A tryptophan on one of the target's helices offers its broad indole ring to a binder, at a site that also takes in a loop, a strand and a further helix bearing both charged and nonpolar side chains. The target is the AIG1-type G domain of mouse GTPase IMAP family member 8, and the binder is an 86-residue helical minibinder. All structures here are generated by a model, and the effects on binding are predicted from those structures, not measured.

Target sequence: TSTLRLLLLGKQGAGKSATGNTILGKAVFESKFSDHMVTDRCQSESVSVRGKQVIVIDTPDLFSSLSCSEVRQQNLKQCLELLADDHCVLLLVTPIGHYTEEDRETIEGIWGKIGPKAYRHMIVVFTREDELDEDSLWNYIESKESLKELIKNIGSRRCCTFNNKADKKQRELQVFKLLDAIELLMMESPEPYFEPLKMESS

Starting binder sequence: MSRLSRIFYRASIYMEERLPHREVYRYMNYYLELRLLGFFDDDDLDDDEILEKIEEAFEYLKKKYGKKFKRYEREFRKFLKEYRRR

Here is the predicted structure of the unmutated complex.
Amino acid sequence: TSTLRLLLLGKQGAGKSATGNTILGKAVFESKFSDHMVTDRCQSESVSVRGKQVIVIDTPDLFSSLSCSEVRQQNLKQCLELLADDHCVLLLVTPIGHYTEEDRETIEGIWGKIGPKAYRHMIVVFTREDELDEDSLWNYIESKESLKELIKNIGSRRCCTFNNKADKKQRELQVFKLLDAIELLMMESPEPYFEPLKMESS
Amino acid sequence: MSRLSRIFYRASIYMEERLPHREVYRYMNYYLELRLLGFFDDDDLDDDEILEKIEEAFEYLKKKYGKKFKRYEREFRKFLKEYRRR
């Protein structure tokens, strides 16, 4: 089967639902999901793009130190159950300009729970609400040690920006560029799907 | 992925080992722009046609981005010398 699964990661408020809606081209992950992400609920929606079924999976917060460890582990197990033998890409959604200790803990939590080889399936989507040129993005990234470390581990070829409040034409272009980055990521992997998540690190 | 696209992609891996992350990101934007414009759509190119298409892509990028692209052309040509595709 030619199905691509995009797992949205990131804290509530980072633009995760809006990014999912932009990818899908429809508003399905908005306010009702944000009210219920504290529980054990994952939500998936699909769209057909480039002859592939693209399933976008919005998740509860998996990696915040503010959540109980047992709840985080249960949420991770539920997300792993949504993954199939299809290609899986982890989309880490993080806001530009509002980097907090909570964002750093989320990034570090991802590495601690999934393992460093999981980063080979990761793309970072930096969300913004205004125009940001390339130099401003990199000045921001270079101002934060944890972001520099993240980029060192995943590579700058795995970074995208989304302005979810841009017009429809710009949003479509952002999605087109993201899909190209995903295609390139899948060609780099000797295994087209992310087996370690499916095996629960047994 | 076409043969030409794969060559440009492999150049990005070569550059990632040698250039700062900011500059590799800019190269990837050039690469994705070429993909959007269809530079990589033809999959039946022989070696000479591949070289001609590389020069066409460089001419486009030099015309549009000028000096900002010149460093990447230099690094790409170093990559090509190491890449044994004949």
């Amino acid at each position: 089967t030619s199905t691509l699964r995009l797992l949205l990661l990131g804290k509530q408020g980072a633009g995760k639902s809006a990014t999912g809606n932009t990818i899908l081209g429809k508003a399905v992950f908005e306010s009702k999901f944000s009210d219920h992400m504290v529980t054990d609920r994952c939500q998936s929606e699909s769209v057909s793009v480039r002859g592939k079924q693209v399933i976008v999976i919005d998740t509860p917060d998996l990696f915040s130190s503010l959540s109980c460890s047992e709840v985080r582990q249960q949420n991770l197990k539920q997300c792993l159950e949504l993954l199939a033998d299809d290609h899986c890409v982890l989309l880490l959604v993080t806001p530009i300009g509002h980097y907090t200790e909570e964002d750093r803990e989320t990034i570090e939590g991802i590495w601690g729970k999934i393992g460093p080889k999981a980063y080979r399936h990761m793309i970072v989507v930096f969300t913004r609400e205004d125009e940001l040129d390339e130099d401003s993005l990199w000045n921001y990234i270079e101002s934060k040690e944890s972001l520099k470390e993240l980029i060192k581990n995943i590579g700058s070829r795995r970074c995208c920006t989304f302005n979810n409040k841009a017009d429809k034409k710009q949003r479509e272009l952002q999605v087109f560029k993201l899909l190209d980055a995903i295609e390139l990521l899948m060609m780099e992997s000797p295994e087209p799907y992310f087996e370690p998540l499916k095996m629960e690190s047994s | 992925m076409s043969r030409l696209s794969r060559i440009f992609y492999r150049a990005s891996i070569y550059m990632e080992e040698r250039l700062p992350h900011r500059e590799v990101y800019r190269y990837m934007n050039y690469y994705l722009e070429l993909r959007l414009l269809g530079f990589f759509d033809d999959d039946d190119l022989d070696d000479d046609e591949i070289l001609e298409k590389i020069e066409e892509a460089f001419e486009y990028l030099k015309k549009k981005y000028g000096k900002k692209f010149k460093r990447y052309e230099r690094e790409f040509r170093k990559f090509l010398k190491e890449y044994r595709r004949r």

In the starting design, the binder's second helix makes most of the contacts. Its His21, Arg22 and Tyr25 gather around the target's Trp138, Val24 and Met28 lie against the target's Arg157, and Tyr31, Arg35 and Leu36 meet the target helix that carries Phe176, Asp180 and Leu184. Below, every residue numbered above 86 belongs to the target and the rest to the binder. Each candidate is compared with the parent, the best design up to that point.

## Candidate 1: Y25W

Y25W, in the second helix, leaves predicted binding about unchanged. Tyr25 rests against the target's Glu134, Leu137, Trp138 and Cys159. Tryptophan keeps the first three contacts, reaches Ser156 and hydrogen-bonds to the Cys159 backbone. There appears to be room for a larger ring but no reward for it, and the starting design remains the parent.

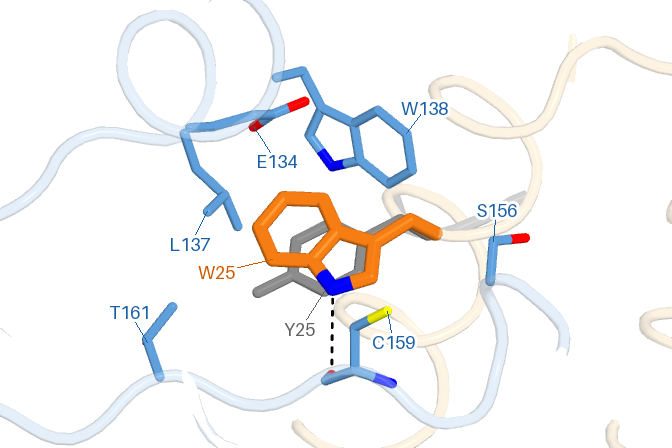
Y25W, with the old side chain in gray, the new one in orange and target residues, including Glu134, Leu137, Trp138 and Cys159, in blue. In every panel, a dashed line is a polar contact in that particular model; only those that persist from model to model count as bonds in the text.

## Candidate 2: V24H, M28Q and R35K

Together, V24H, M28Q and R35K in the second helix are predicted to be harmless but bring no gain. His24 adds a hydrogen bond to Ser156, while Gln28 only grazes Arg157, against which methionine was packed. Lys35 keeps the salt bridge to Asp180 but not the one to Glu183. Gains and losses may cancel, and the set is not kept.

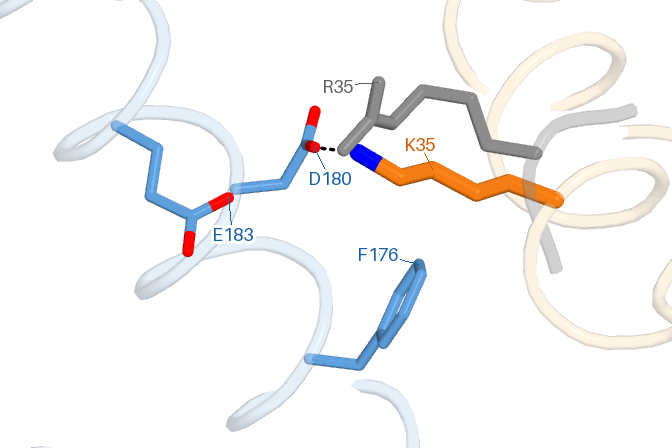
R35K beside the target's Phe176, Asp180 and Glu183.

## Candidate 3: Y31R

With Y31R, the binder is predicted to bind far more tightly. Tyr31, in the second helix, contacts only the target's Leu184. Arginine preserves that contact and adds a salt bridge to Asp180, while Glu16 gains a hydrogen bond to the Ser156 backbone. A long aliphatic stem with a positive tip seems well matched to a spot where a leucine neighbours a carboxylate. This candidate becomes the parent.

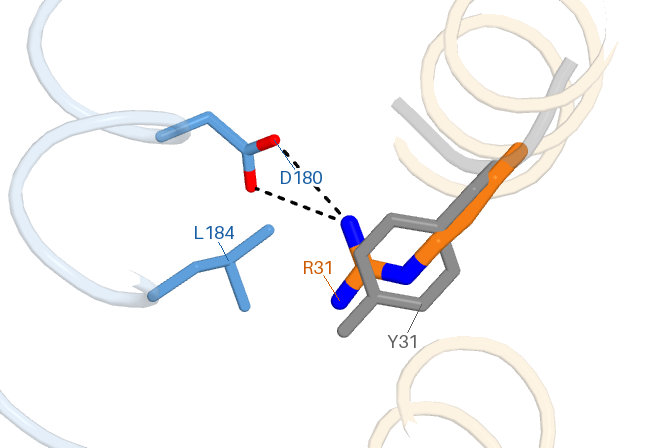
Y31R with the target's Asp180 and Leu184.

## Candidate 4: Y25Q

The modelled interface deteriorates with Y25Q. Glutamine still touches Trp138 and forms hydrogen bonds to Lys177 and the backbones of Ser156 and Cys159, but it gives up tyrosine's packing against Glu134, Leu137 and Cys159. Polar bonds from a flexible side chain apparently cannot replace a flat ring here. Tyr25 stays.

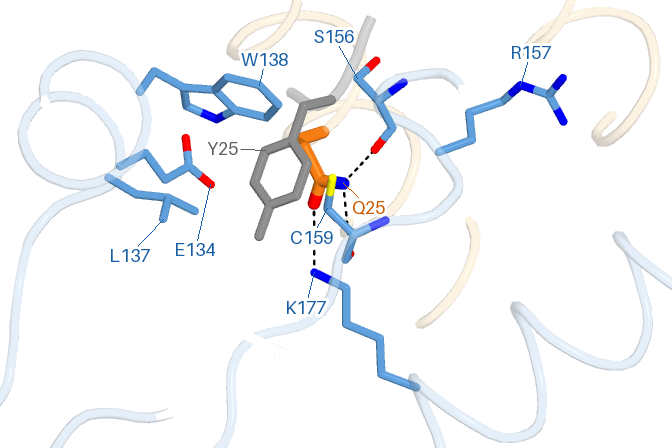
Y25Q among the target's Trp138, Ser156, Cys159 and Lys177.

## Candidate 5: Y9F

Y9F, in the first helix, is predicted to be slightly helpful. Removing the hydroxyl costs a hydrogen bond to Glu188, but the ring still lies against Leu184, Met187 and Glu188. This suggests that packing matters more here than the hydrogen bond, although the contacts do not explain the small gain. Phe9 joins Arg31 in the parent.

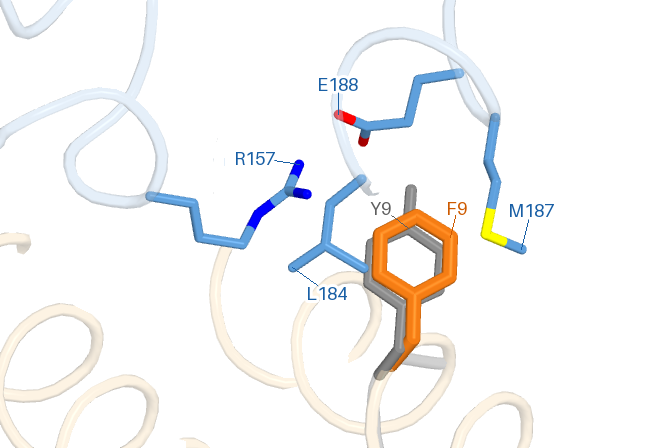
Y9F near the target's Leu184, Met187 and Glu188.

## Candidate 6: S12F

Predicted binding is greatly reduced by S12F. Ser12, in the first helix, scarcely reaches Arg157, whereas phenylalanine presses against it. Meanwhile Met1 loses contact with Leu184, Arg6 with Met187 and Phe9 with Glu188, and Glu16 comes close to the like-charged Glu188. The bulky ring may be displacing the first helix, and the substitution is dropped.

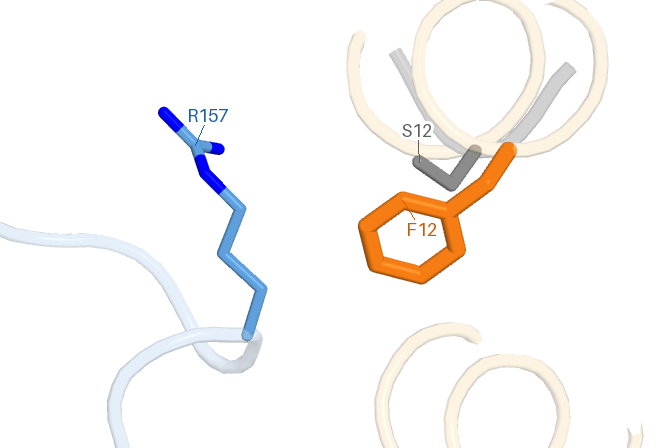
S12F next to the target's Arg157.

## Candidate 7: F9Y, Y25W and R84A

A binder carrying F9Y, Y25W and R84A is predicted to bind more weakly. Tyr9 regains its hydrogen bond to Glu188, Trp25 keeps tyrosine's packing partners, and position 84, in the fourth helix, has no lasting target contact before or after. Elsewhere, Met1, Arg6 and Glu16 each lose a contact. The decline cannot be assigned to one substitution, and the parent stands.

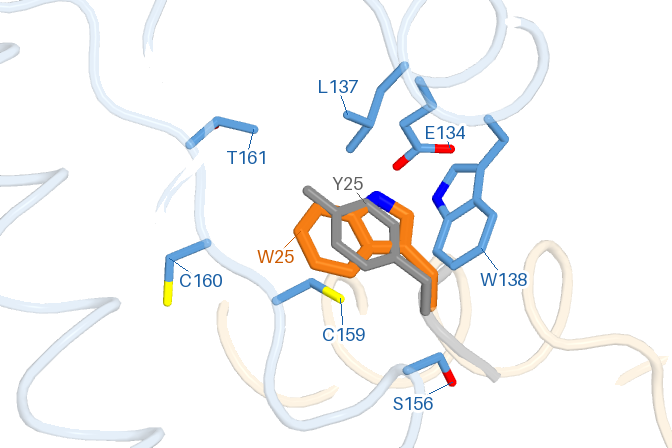
Y25W with the target's Glu134, Leu137, Trp138 and Cys159.

## Candidate 8: S12D

S12D makes little difference to predicted binding. Aspartate touches Leu184, and contacts shuffle along the first helix: Arg10 and Ile13 take up Met187 and Leu184 as Arg6 and Met1 release them. Position 12 seems to accommodate a small side chain more readily than a large ring. The parent keeps serine.

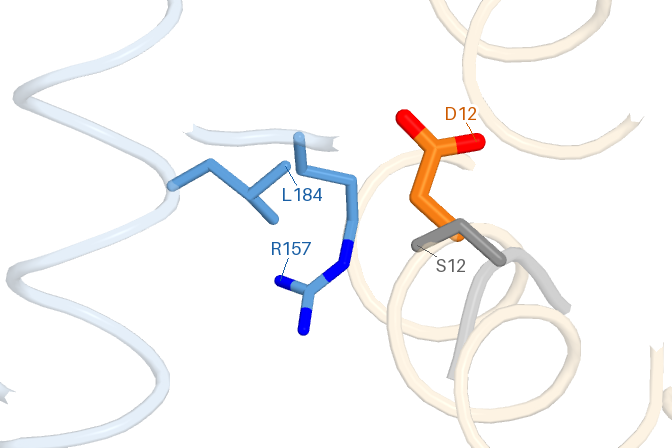
S12D alongside the target's Arg157 and Leu184.

## Candidate 9: R31Y

R31Y restores the original tyrosine, and the modelled interface deteriorates sharply. Contact with Leu184 survives, but the Asp180 salt bridge disappears, and the neighbouring Leu32 loses its packing against Phe176 and Lys177. This reversal mirrors candidate 3 and strengthens the inference that the charge pair is important. Arg31 is retained.

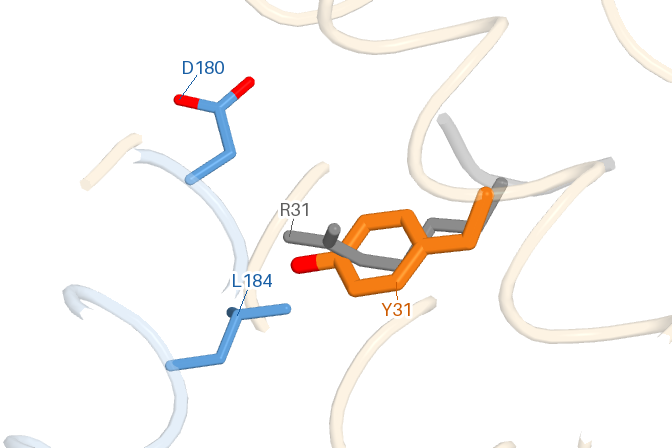
R31Y beside the target's Asp180 and Leu184.

## Candidate 10: E16A

E16A, in the first helix, is predicted to be harmless. Glu16 forms a salt bridge with Arg157 and a hydrogen bond to the Ser156 backbone, and alanine can make neither. Such polar contacts may return little more than it costs to strip water from them, so a salt bridge need not be valuable. With nothing gained, the parent is unchanged.

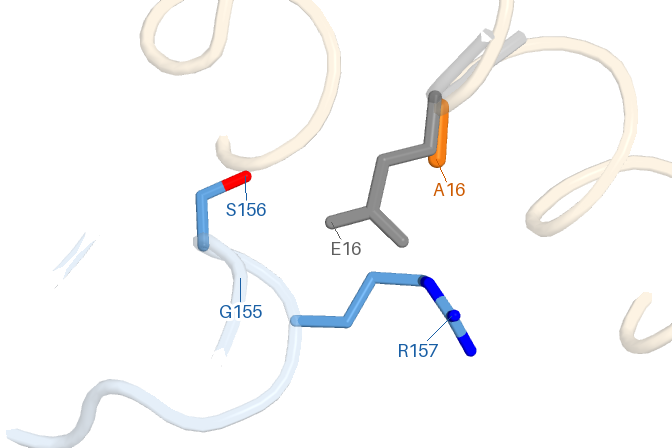
E16A near the target's Gly155, Ser156 and Arg157.

## Candidate 11: L36I

The modelled interface holds roughly steady with L36I. Leu36, in the second helix, touches both Leu173 and Phe176. Isoleucine, which branches closer to the backbone, touches only Phe176. The Leu173 contact appears dispensable, but the substitution is not carried forward.

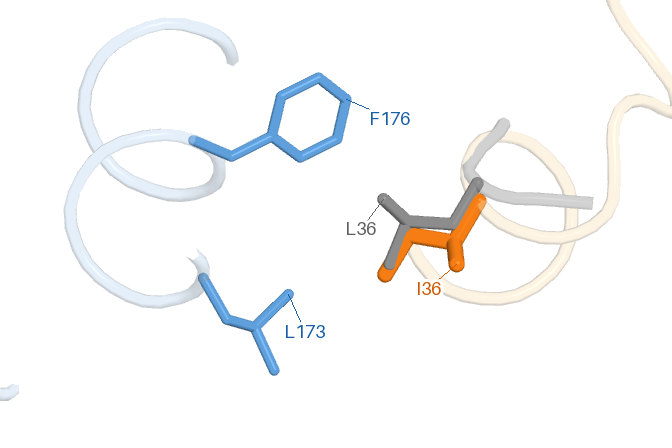
L36I with the target's Leu173 and Phe176.

## Candidate 12: Y25H

With Y25H, the binder is predicted to bind about as tightly as the parent. Histidine stays against Trp138 and hydrogen-bonds to Glu134 and the Cys159 backbone. Like glutamine, it loses Leu137, yet without a penalty, which points to the aromatic ring as the useful feature. Tyrosine remains in place.

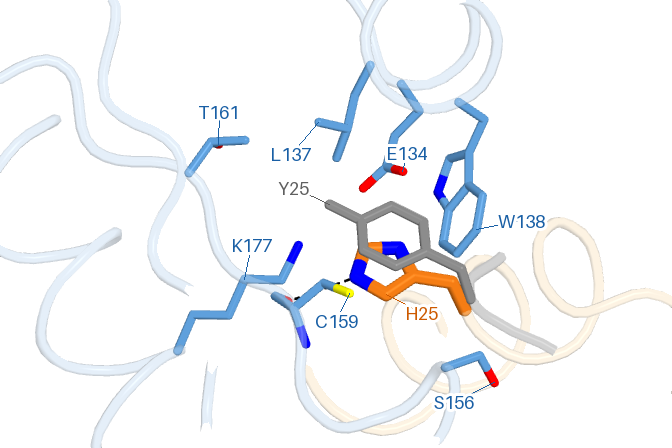
Y25H among the target's Glu134, Leu137, Trp138 and Cys159.

## Candidate 13: L32Y

Predicted binding is essentially unchanged by L32Y, in the second helix. Tyrosine covers the same Phe176, Lys177 and Asp180 as leucine and adds a hydrogen bond to the Lys177 backbone. A ring evidently fits, but the extra bond yields no net advantage, and the candidate is set aside.

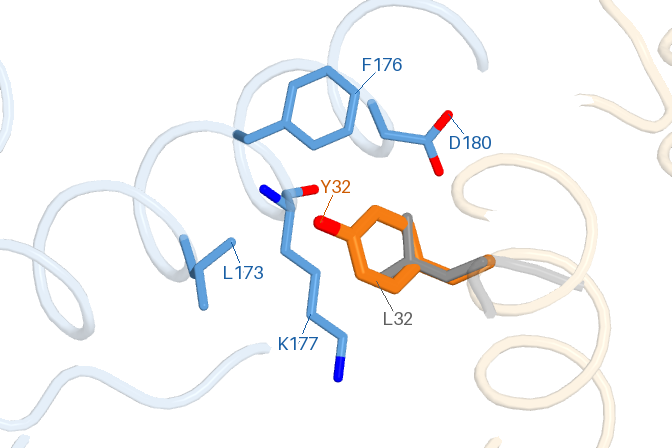
L32Y beside the target's Phe176, Lys177 and Asp180.

## Candidate 14: H21D, R31Y and E33D

The combination of H21D, R31Y and E33D, all in the second helix, is predicted to be harmful. Asp21 loses histidine's contact with Ile151 but adds a hydrogen bond to Ser156, and Asp33 gains a salt bridge to Lys177. Tyr31 again forfeits the bridge to Asp180. Given candidate 9, R31Y is the likeliest cause, though the other two are not tested separately. None is kept.

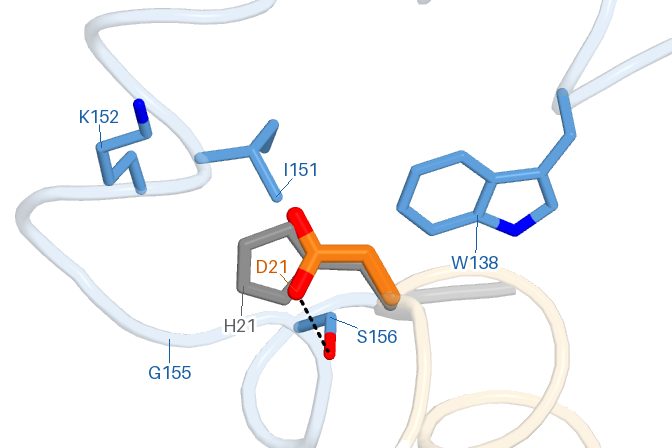
H21D near the target's Trp138, Ile151 and Ser156.

## Candidate 15: L36Q

L36Q leaves predicted binding much as it was. Glutamine keeps the Phe176 contact and lets go of Leu173, while Tyr25 and Asn29 gain hydrogen bonds to Lys177. Position 36 does not seem to demand a strictly nonpolar side chain. The parent retains leucine.

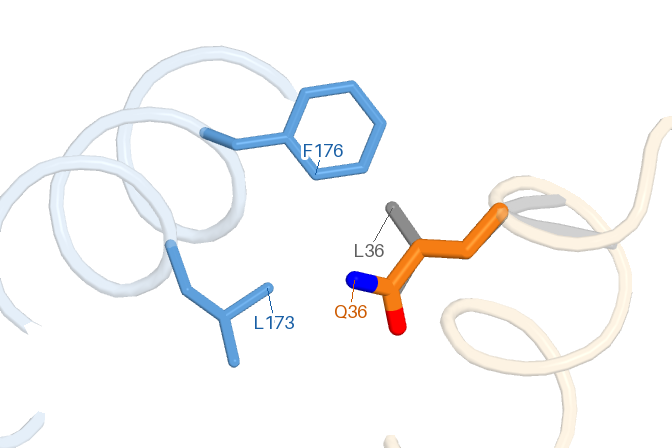
L36Q alongside the target's Leu173 and Phe176.

## Candidate 16: M1R

M1R, at the binder's amino terminus, is predicted to be neutral. Methionine lies against Leu184 and Met187, and arginine trades the Leu184 contact for a salt bridge to Glu183. The exchange may simply be an even one, particularly at a chain end that is probably mobile. Met1 stays.

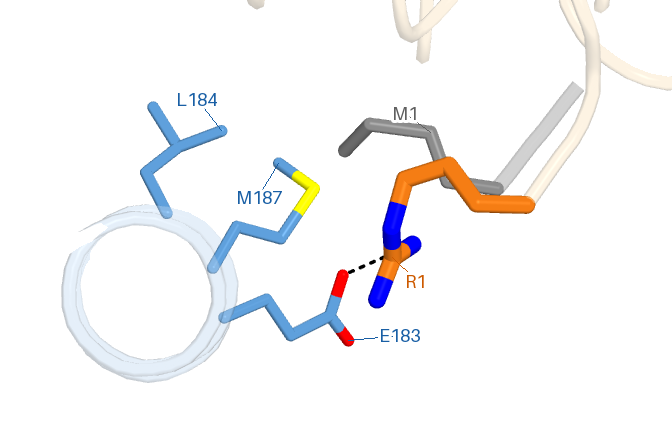
M1R with the target's Glu183, Leu184 and Met187.

## Candidate 17: L36V

With L36V, the modelled interface neither improves nor deteriorates appreciably. The shorter valine reaches Phe176 but not Leu173, just as isoleucine and glutamine do. All three results suggest a permissive position, and the parent is again unchanged.

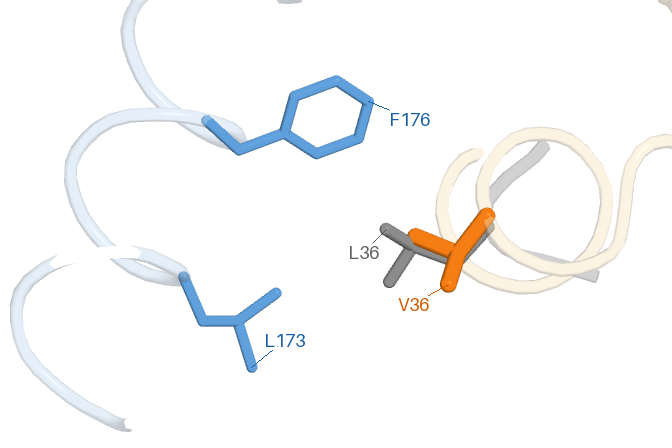
L36V next to the target's Leu173 and Phe176.

## Candidate 18: N29R

Predicted binding is slightly reduced by N29R, in the second helix. Asparagine's hydrogen bond to Glu134 gives way to packing and a salt bridge with the same residue. Among shifts elsewhere, Glu16 stops packing against Arg157 and Leu36 against Leu173. The contacts give no clear reason for the small decline, and Asn29 is kept.

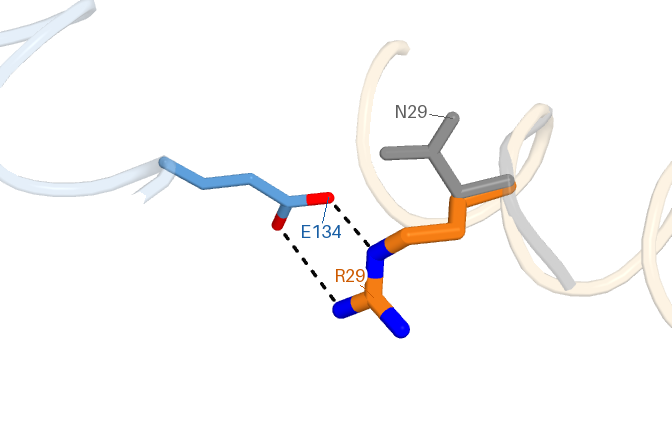
N29R beside the target's Glu134.

## Candidate 19: F9Y, L32F and D46S

With F9Y, L32F and D46S together, the modelled interface improves. Tyr9 recovers its hydrogen bond to Glu188, Phe32 takes over leucine's contacts with Phe176, Lys177 and Asp180, and Asn29 gains a hydrogen bond to Lys177. Position 46, in a loop, has no persistent target contact either way. A broader nonpolar face at position 32 could help, but tyrosine there is neutral and no variant isolates L32F or D46S. The credit belongs to the set, which is carried forward.

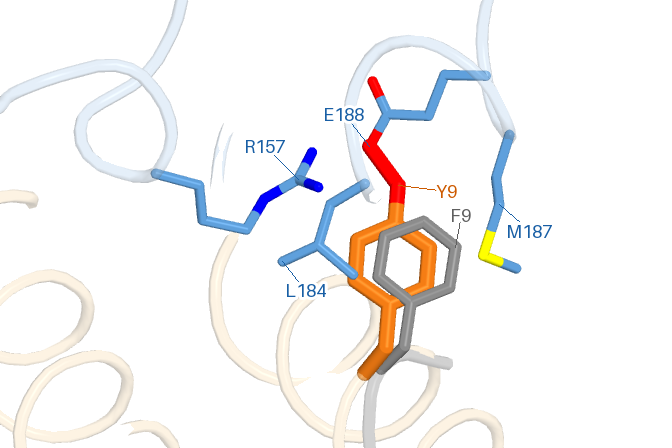
F9Y among the target's Arg157, Leu184, Met187 and Glu188.

## The resulting design

Candidate 19 is the best design overall. It is predicted to bind far more tightly than the starting binder, and its interface is modelled with confidence. Because position 9 has returned to tyrosine, it differs from the start only by Y31R, L32F and D46S.

Final binder sequence: MSRLSRIFYRASIYMEERLPHREVYRYMNYRFELRLLGFFDDDDLSDDEILEKIEEAFEYLKKKYGKKFKRYEREFRKFLKEYRRR

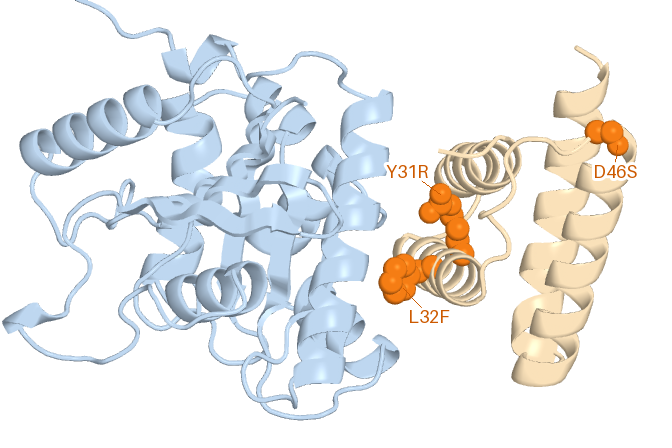
The whole final complex, with the target in pale blue, the binder in pale orange and the side chains introduced by Y31R, L32F and D46S as orange spheres.

## What this target wants

Above all, the predictions favor arginine at binder position 31, where it can pair with the target's Asp180 while lying against Leu184. They also favor an aromatic ring at position 25 beside Trp138, whether tyrosine, tryptophan or histidine. Phenylalanine or tyrosine serves at position 9, against Leu184 and Met187, and a large, mostly nonpolar side chain suits position 32, over Phe176 and Lys177. The binder's His21, Arg22 and Arg26 complete the interface around Trp138 and its acidic neighbours, though their individual contributions are untested.

Positions 1, 16 and 36 tolerate the substitutions tried. The predictions disfavor a bulky ring at position 12, glutamine in place of the ring at 25, and tyrosine at 31. Nor do they reward salt bridges in general: new ones from positions 1 and 29 bring no gain, and the one from position 16 can be removed without evident cost. They favor a charge pair at one particular spot, Asp180, added without sacrificing the packing around it.